# A minibinder against a SpoU-type methyltransferase domain

A tryptophan, the only one in the target, projected from a helix beside a β-strand at the modelled binding site. The target was a tRNA/rRNA methyltransferase SpoU type domain-containing protein from Actinomycetes, possibly a single domain of it, and the binder had 94 residues. All structures were computed, and every effect on binding was a call derived from a predicted interface, never a measurement.

Target sequence: MERDATAWLQRQREVGSAIVGVELTEESIRLAGLAPARTRTVVVLGHEQTGIPPEALDLLGVAVEIPVIGHGASLNVAVAGSLVLYRLAGLS

Starting binder: DPSPGMPLLNFDLEFDEDGKVKEVRVIAFTDSEEIAKEIKKKADEAKAEAKKEAGSDSPLAFLLRLTKLISELMSLLNKGINAVLNPEGEEEEQ

In silico complex, binder last:
């Protein structure tokens, strides 16, 4: 069990892993712009209320969003996370 | 004043030489050892079920199961963060 997500993410980045965050921000790219993964890749999902902490956001290589209309923010993260994982695994 | 564990859910994807997914690991950051055990248990159960279902799942069925798994794991993490932020919550108001 890791207690420091930022340190863990930084170690993954240092060994060459791509880091993809699922975050609803204006800096994110849309899912259609995300290429399937070809190298070891870490997908980061944030808490429904607090999102991805700023220190972890700074470590992302890319942030991906899926525009969703509705009120269930926590369901949006689970749906977005599953779609991002499906895309990165090359299953489209 | 140590930060409570950041409630991040991470999926670590490893690929074989053909570019296909070789391994998926679920890594959760929580300060609750009990919640971490439940997350690992659910992730292991989902992995075992995916092995049994290999080749028989439609893409939609697989996606729905993955979404349900992520939702369950996030709910467990939310229990940990809610306990830290509001250890004696009175109501489940928004």
């Amino acid at each position: 069990m890791e207690r420091d997500a930022t340190a863990w993410l930084q170690r993954q980045r240092e060994v060459g892993s791509a880091i993809v965050g699922v975050e609803l921000t204006e800096e994110s790219i849309r899912l259609a712009g995300l290429a399937p993964a070809r190298t070891r890749t870490v997908v980061v999902l944030g808490h429904e209320q607090t999102g991805i902490p700023p220190e972890a956001l700074d470590l992302l290589g890319v942030a991906v969003e899926i525009p969703v209309i509705g009120h269930g923010a926590s369901l949006n993260v689970a749906v977005a996370g599953s779609l991002v994982l499906y895309r990165l695994a090359g299953l489209s | 004043d140590p930060s409570p564990g950041m409630p991040l859910l991470n999926f670590d994807l490893e690929f074989d030489e053909d570019g296909k997914v070789k391994e998926v690991r679920v890594i959760a950051f929580t300060d609750s050892e009990e919640i971490a055990k439940e997350i690992k248990k659910k992730a292991d159960e989902a992995k075992a079920e995916a092995k049994k279902e290999a080749g028989s799942d439609s893409p939609l069925a697989f996606l729905l199961r993955l979404t349900k798994l992520i939702s369950e794991l996030m709910s467990l993490l939310n229990k940990g963060i809610n306990a830290v932020l509001n250890p004696e919550g009175e109501e489940e108001e928004q």

The binder's first strand paired with target Thr41, Val43 and Leu45, while its second strand reached target Trp8. Its second helix lay along the target helix carrying Ser82. Each round altered the current lead, the best design up to that point.

## The paired strand and the second helix

As a result of L13P in round 1, much predicted affinity was lost, and the starting design remained the lead. Binder Leu13 had formed a backbone hydrogen bond with target Thr41 and rested against Leu85 and Leu88. No reliable complex emerged with proline, which lacks an amide hydrogen and probably disrupted strand pairing.

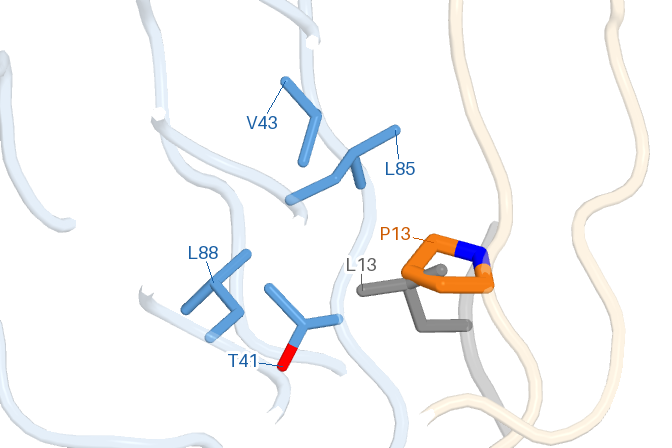
L13P near target Thr41, Val43, Leu85 and Leu88, with the old side chain gray, the new one orange and target residues blue. Here and below, any dashes link polar atoms that lie close in one sampled model; some don't hold up in repeat predictions, and the text doesn't count them.

Once T67I was introduced in round 2, the design became a tighter binder in the model and took the lead. In the second helix, Thr67 had touched target Ala78 and Val79 and hydrogen-bonded to Ser82. Ile67 lay against Val79 and Ser82, with a backbone hydrogen bond to the latter. This largely nonpolar surface may have suited a larger hydrophobic side chain.

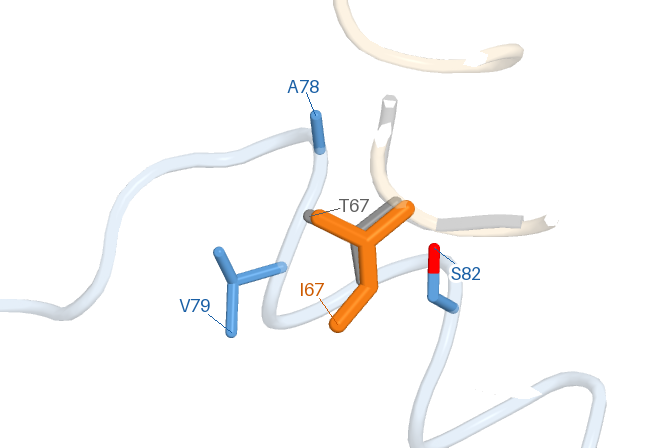
T67I beside target Ala78, Val79 and Ser82.

Following D1S and V21I in round 3, the design was predicted to bind more strongly, and both were carried forward. Binder position 1 had no persistent contact either way, while loop residue Ile21 met target Ala89 as valine had. Binder Phe15 and Met74 newly reached target Arg38 and Val77, respectively. Neither substitution could be credited alone.

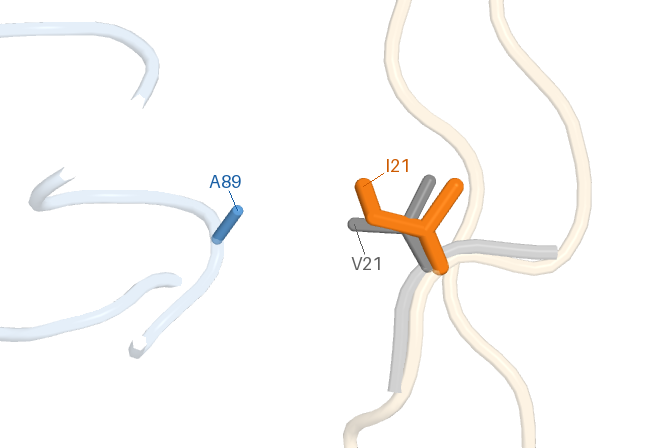
V21I beside target Ala89.

With I70L in round 4, predicted affinity was essentially neither gained nor lost, and the lead stood. In the second helix, leucine kept isoleucine's contacts with target Ala78 and Ser82 and added Gly81 and Leu85. Binder Phe15 lost target Arg38. The patch apparently accepted either branching pattern.

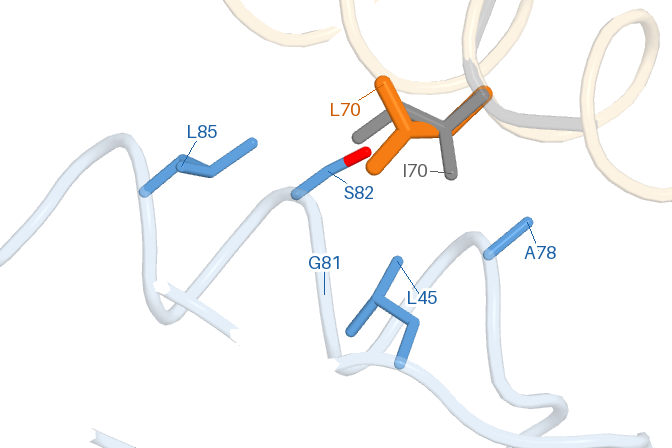
I70L among target Leu45, Ala78, Gly81, Ser82 and Leu85.

Once L66Q was introduced in round 5, the modelled binder became neither appreciably tighter nor weaker, so it was not retained. Binder Leu66 had rested on target Ser82, whereas glutamine touched Ser82 and Leu85 and made a backbone hydrogen bond with Ser82. Binder Phe15 lost target Arg38 and Thr39. A polar side chain seemed tolerable at this helical position.

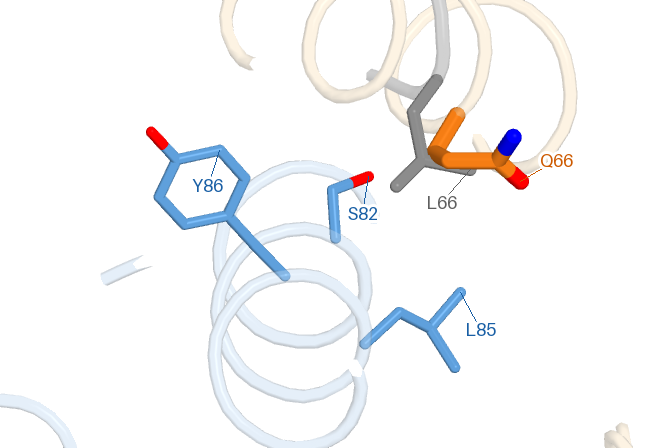
L66Q near target Ser82, Leu85 and Tyr86.

## The binder's sheet and surrounding positions

Following L8M, L13W, E33M and L66P in round 6, the design was predicted to bind far more weakly, in a different pose, and was dropped. Binder position 8 lost target Val44, Ile52 and Pro53, and position 66 lost Ser82. Binder Trp13 touched target Leu85 and Ala89 but no longer paired with Thr41, while position 33 stayed out of contact. Proline may have distorted the second helix, although this round could not apportion the loss.

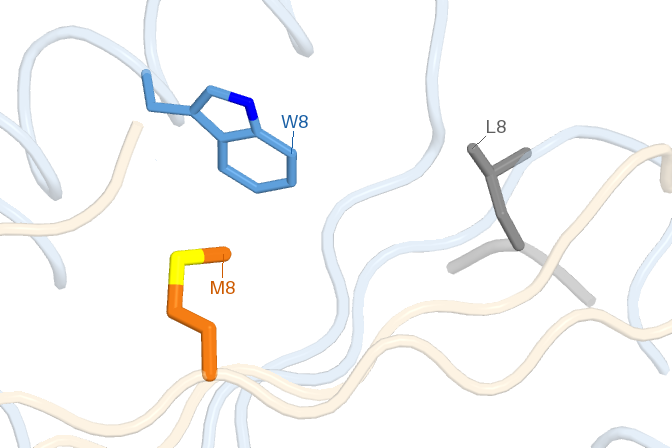
L8M near target Trp8, with the old binder laid onto the new pose.

As a result of F11Y, D18Q, A28Y and L63W in round 7, predicted affinity fell sharply, with no dependable pose, and the lead was unchanged. Binder Phe11 had paired with target Val43 and sat against Leu45 and Leu85, while binder Leu63 had covered target Ser82, Leu83 and Tyr86. Binder Asp18 and Ala28 had only grazed the target. A buried hydroxyl or excess bulk was a plausible cause, but no substitution was isolated.

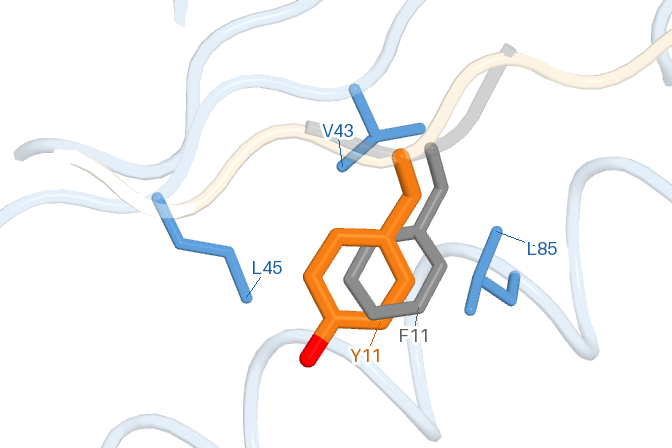
F11Y among target Val43, Leu45 and Leu85.

Once I27K was introduced in round 8, the binder was computed to be about as tight as before, and isoleucine stayed. On the second strand, lysine preserved the contact with target Trp8 and added Glu2. Its methylene chain could presumably cover the indole ring much as isoleucine had.

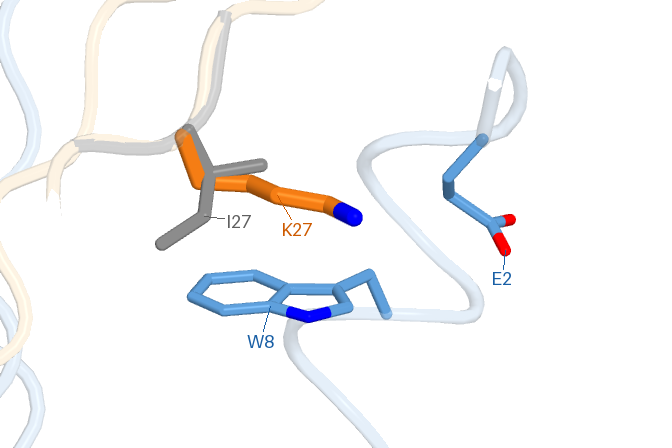
I27K beside target Glu2 and Trp8.

Following T30W in round 9, predicted binding was far weaker, and the substitution was discarded. Binder Thr30, in the loop after the second strand, had made no lasting target contact, and the variant gave no trustworthy pose. The contacts did not explain this, though the large ring may have disturbed the binder's own fold.

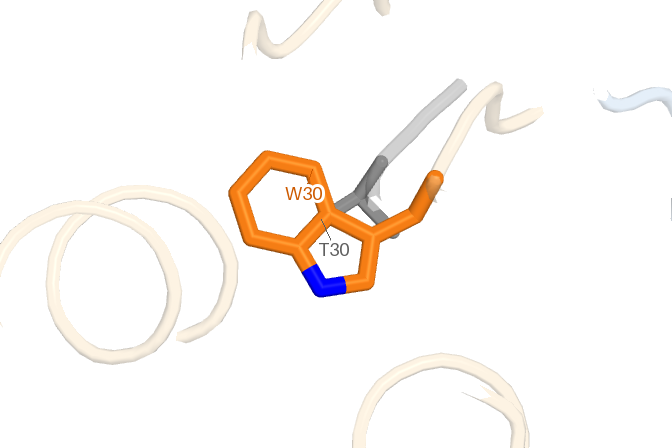
T30W, with no target residue close enough to be drawn.

## Along the first strand

As a result of L13K and M74L in round 10, a large amount of predicted affinity was lost, and neither was kept. Binder Leu13 had paired with target Thr41 and touched Leu85, while Met74 in the second helix had met target Val77. The complex could no longer be placed reliably. A charge in the hydrophobic surroundings of position 13 was a likely liability, but M74L could also have contributed.

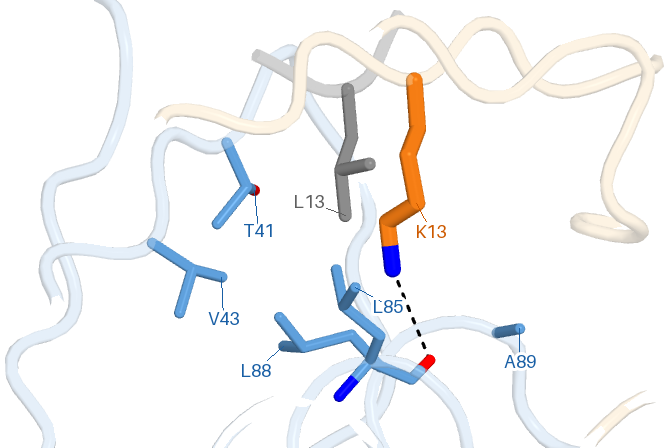
L13K among target Thr41, Val43, Leu85, Leu88 and Ala89.

Once L13W was introduced alone in round 11, the design became a much weaker binder in the model and was set aside. Tryptophan retained both the backbone bond to target Thr41 and the Leu85 contact. However, binder Asp12 lost target Val42, and binder Phe15 lost target Arg38 and Thr39, although the second helix gained contacts. The bulky ring may have displaced this end of the strand.

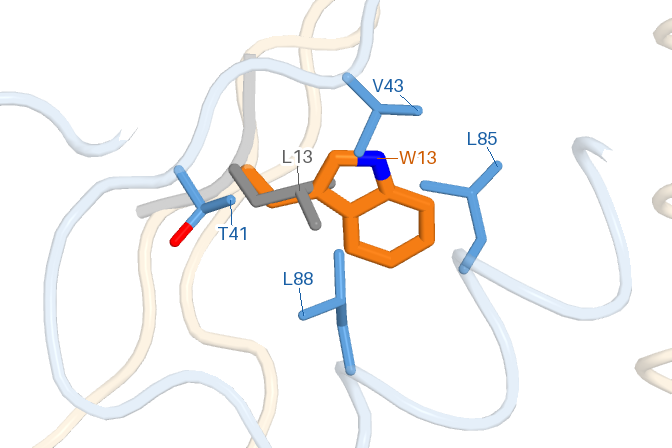
L13W among target Thr41, Val43, Leu85 and Leu88.

Following F15Q in round 12, the design was expected to bind much more weakly, leaving the lead in place. Binder Phe15 had lain against target loop residues Ala37, Arg38 and Thr39. Glutamine rested on Thr39 and hydrogen-bonded to the backbone of Thr39 and Arg40, while binder Asp12 lost target Val42. The new polar bonds apparently could not replace a broad nonpolar ring.

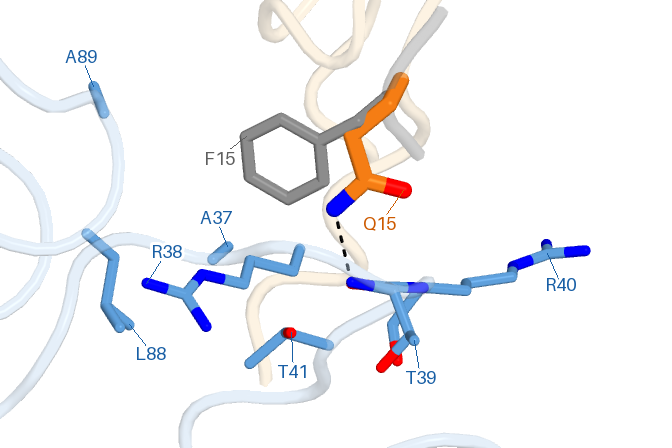
F15Q near target Ala37, Arg38, Thr39 and Arg40.

With F15S in round 13, predicted affinity dropped steeply, and phenylalanine was retained. Serine gave up the ring's packing against the target loop and merely brushed Ala37, and binder Asp12 again lost target Val42. Together with F15Q, this suggested a need for hydrophobic bulk at position 15.

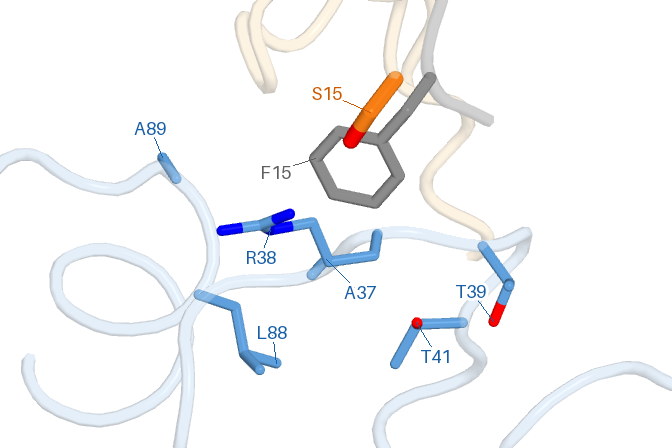
F15S near target Ala37, Arg38 and Thr39.

Once N10R was introduced in round 14, the modelled binder became far weaker and did not replace the lead. Arginine touched target Trp8 and Val42, as asparagine had, but binder Leu8, Asp12 and Phe15 lost target Ile52, Val42 and Arg38, respectively. A long, charged side chain may have fitted poorly between the strand and the tryptophan.

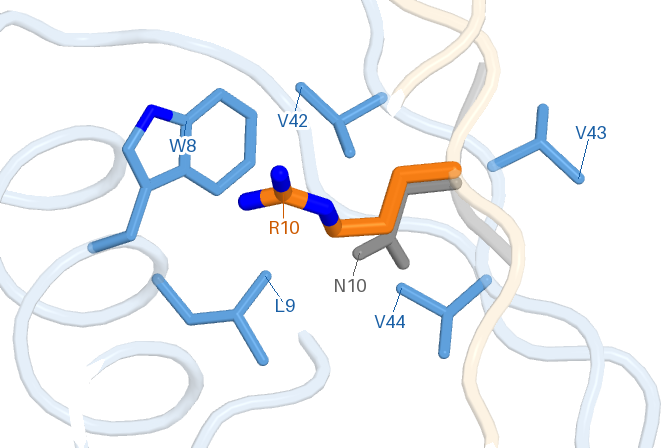
N10R near target Trp8, Val42 and Val44.

## The second helix and the start of the first strand

Following S71P in round 15, the design was predicted to bind more strongly and became the current lead. Binder Ser71 had only skimmed target Ala78, whereas proline settled against it. Binder Leu60 and Leu64 gained target Leu91 and Tyr86, respectively. Binder Phe15 exchanged target Arg38 and Thr39 for Ala89, which binder Ile21 released. Proline usually strains a helix, but here it may have reseated the helix favorably.

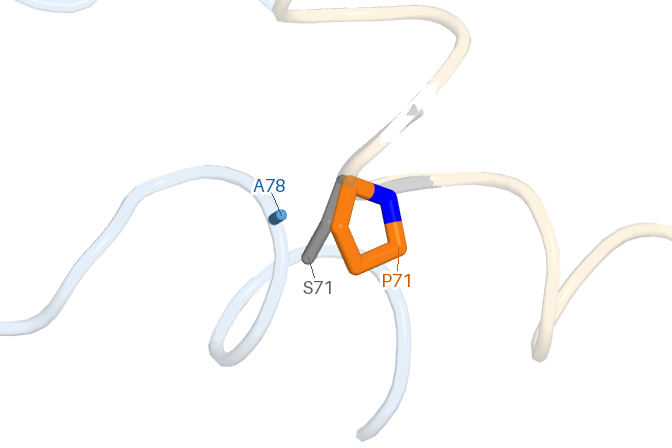
S71P beside target Ala78.

As a result of P7G, L8I, D31P and I70L in round 16, predicted affinity was gained, and all four were kept. Binder Pro7 had rested on target His47, whereas glycine only grazed that region. Binder Ile8 kept target Val44 and Pro53 and traded Ile52 for Ala5 and Leu9, while position 31 remained out of contact.

Binder Leu70 extended from target Ala78 to Leu45, Gly81 and Ser82. Binder Asn78 gained a hydrogen bond to the backbone of target Glu48, and binder Asn82 gained one to target His47. No single substitution could be credited, and I70L alone had made little difference in an earlier lead.

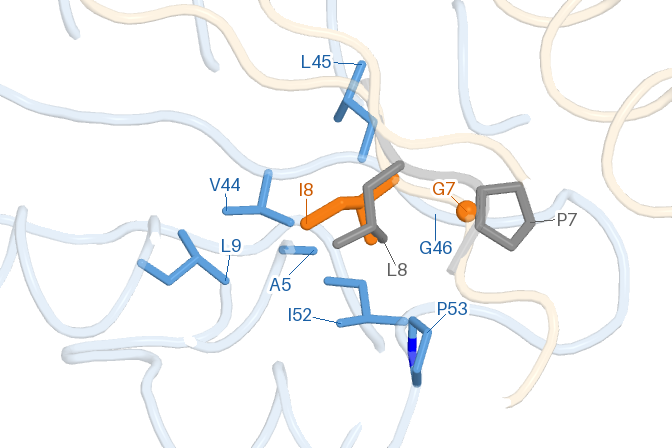
L8I and P7G near target Ala5, Leu9, Val44, Gly46 and Pro53.

## The complete interface

The round 16 design was the best overall, carrying D1S, P7G, L8I, V21I, D31P, T67I, I70L and S71P. Its predicted binding was far stronger than that of the starting design, and its interface was modelled with confidence.

Final binder: SPSPGMGILNFDLEFDEDGKIKEVRVIAFTPSEEIAKEIKKKADEAKAEAKKEAGSDSPLAFLLRLIKLLPELMSLLNKGINAVLNPEGEEEEQ

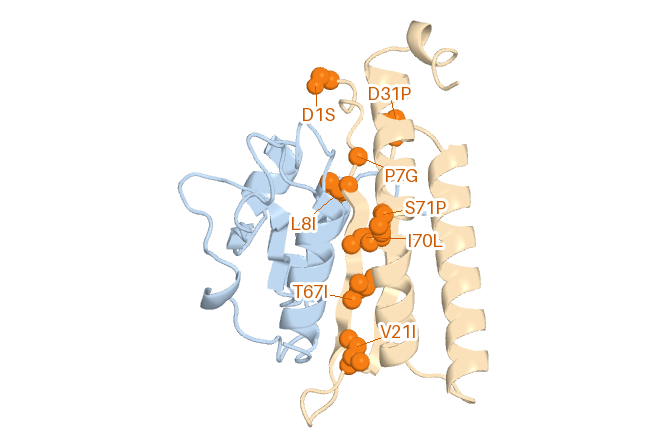
The final complex, with the target pale blue, the binder pale orange and side chains differing from the start as orange spheres.

The predictions favored a binder that paired Leu9, Phe11 and Leu13 with the backbone of target Leu45, Val43 and Thr41. Along that strand they favored leucine at 13, a large hydrophobic ring at 15 and compact asparagine over arginine at 10. Binder Asp12 and Glu14 formed salt bridges with target Arg40, and binder Ile27 and Phe29 covered target Trp8, with lysine tolerated at 27.

On the second helix, the predictions favored nonpolar contact with the target surface from Val77 to Leu85, using isoleucine at 67, leucine or isoleucine at 70 and proline at 71, with Met74 alongside. They argued against proline or tryptophan at 13, and less certainly lysine, as well as glutamine or serine at 15 and tryptophan at 30.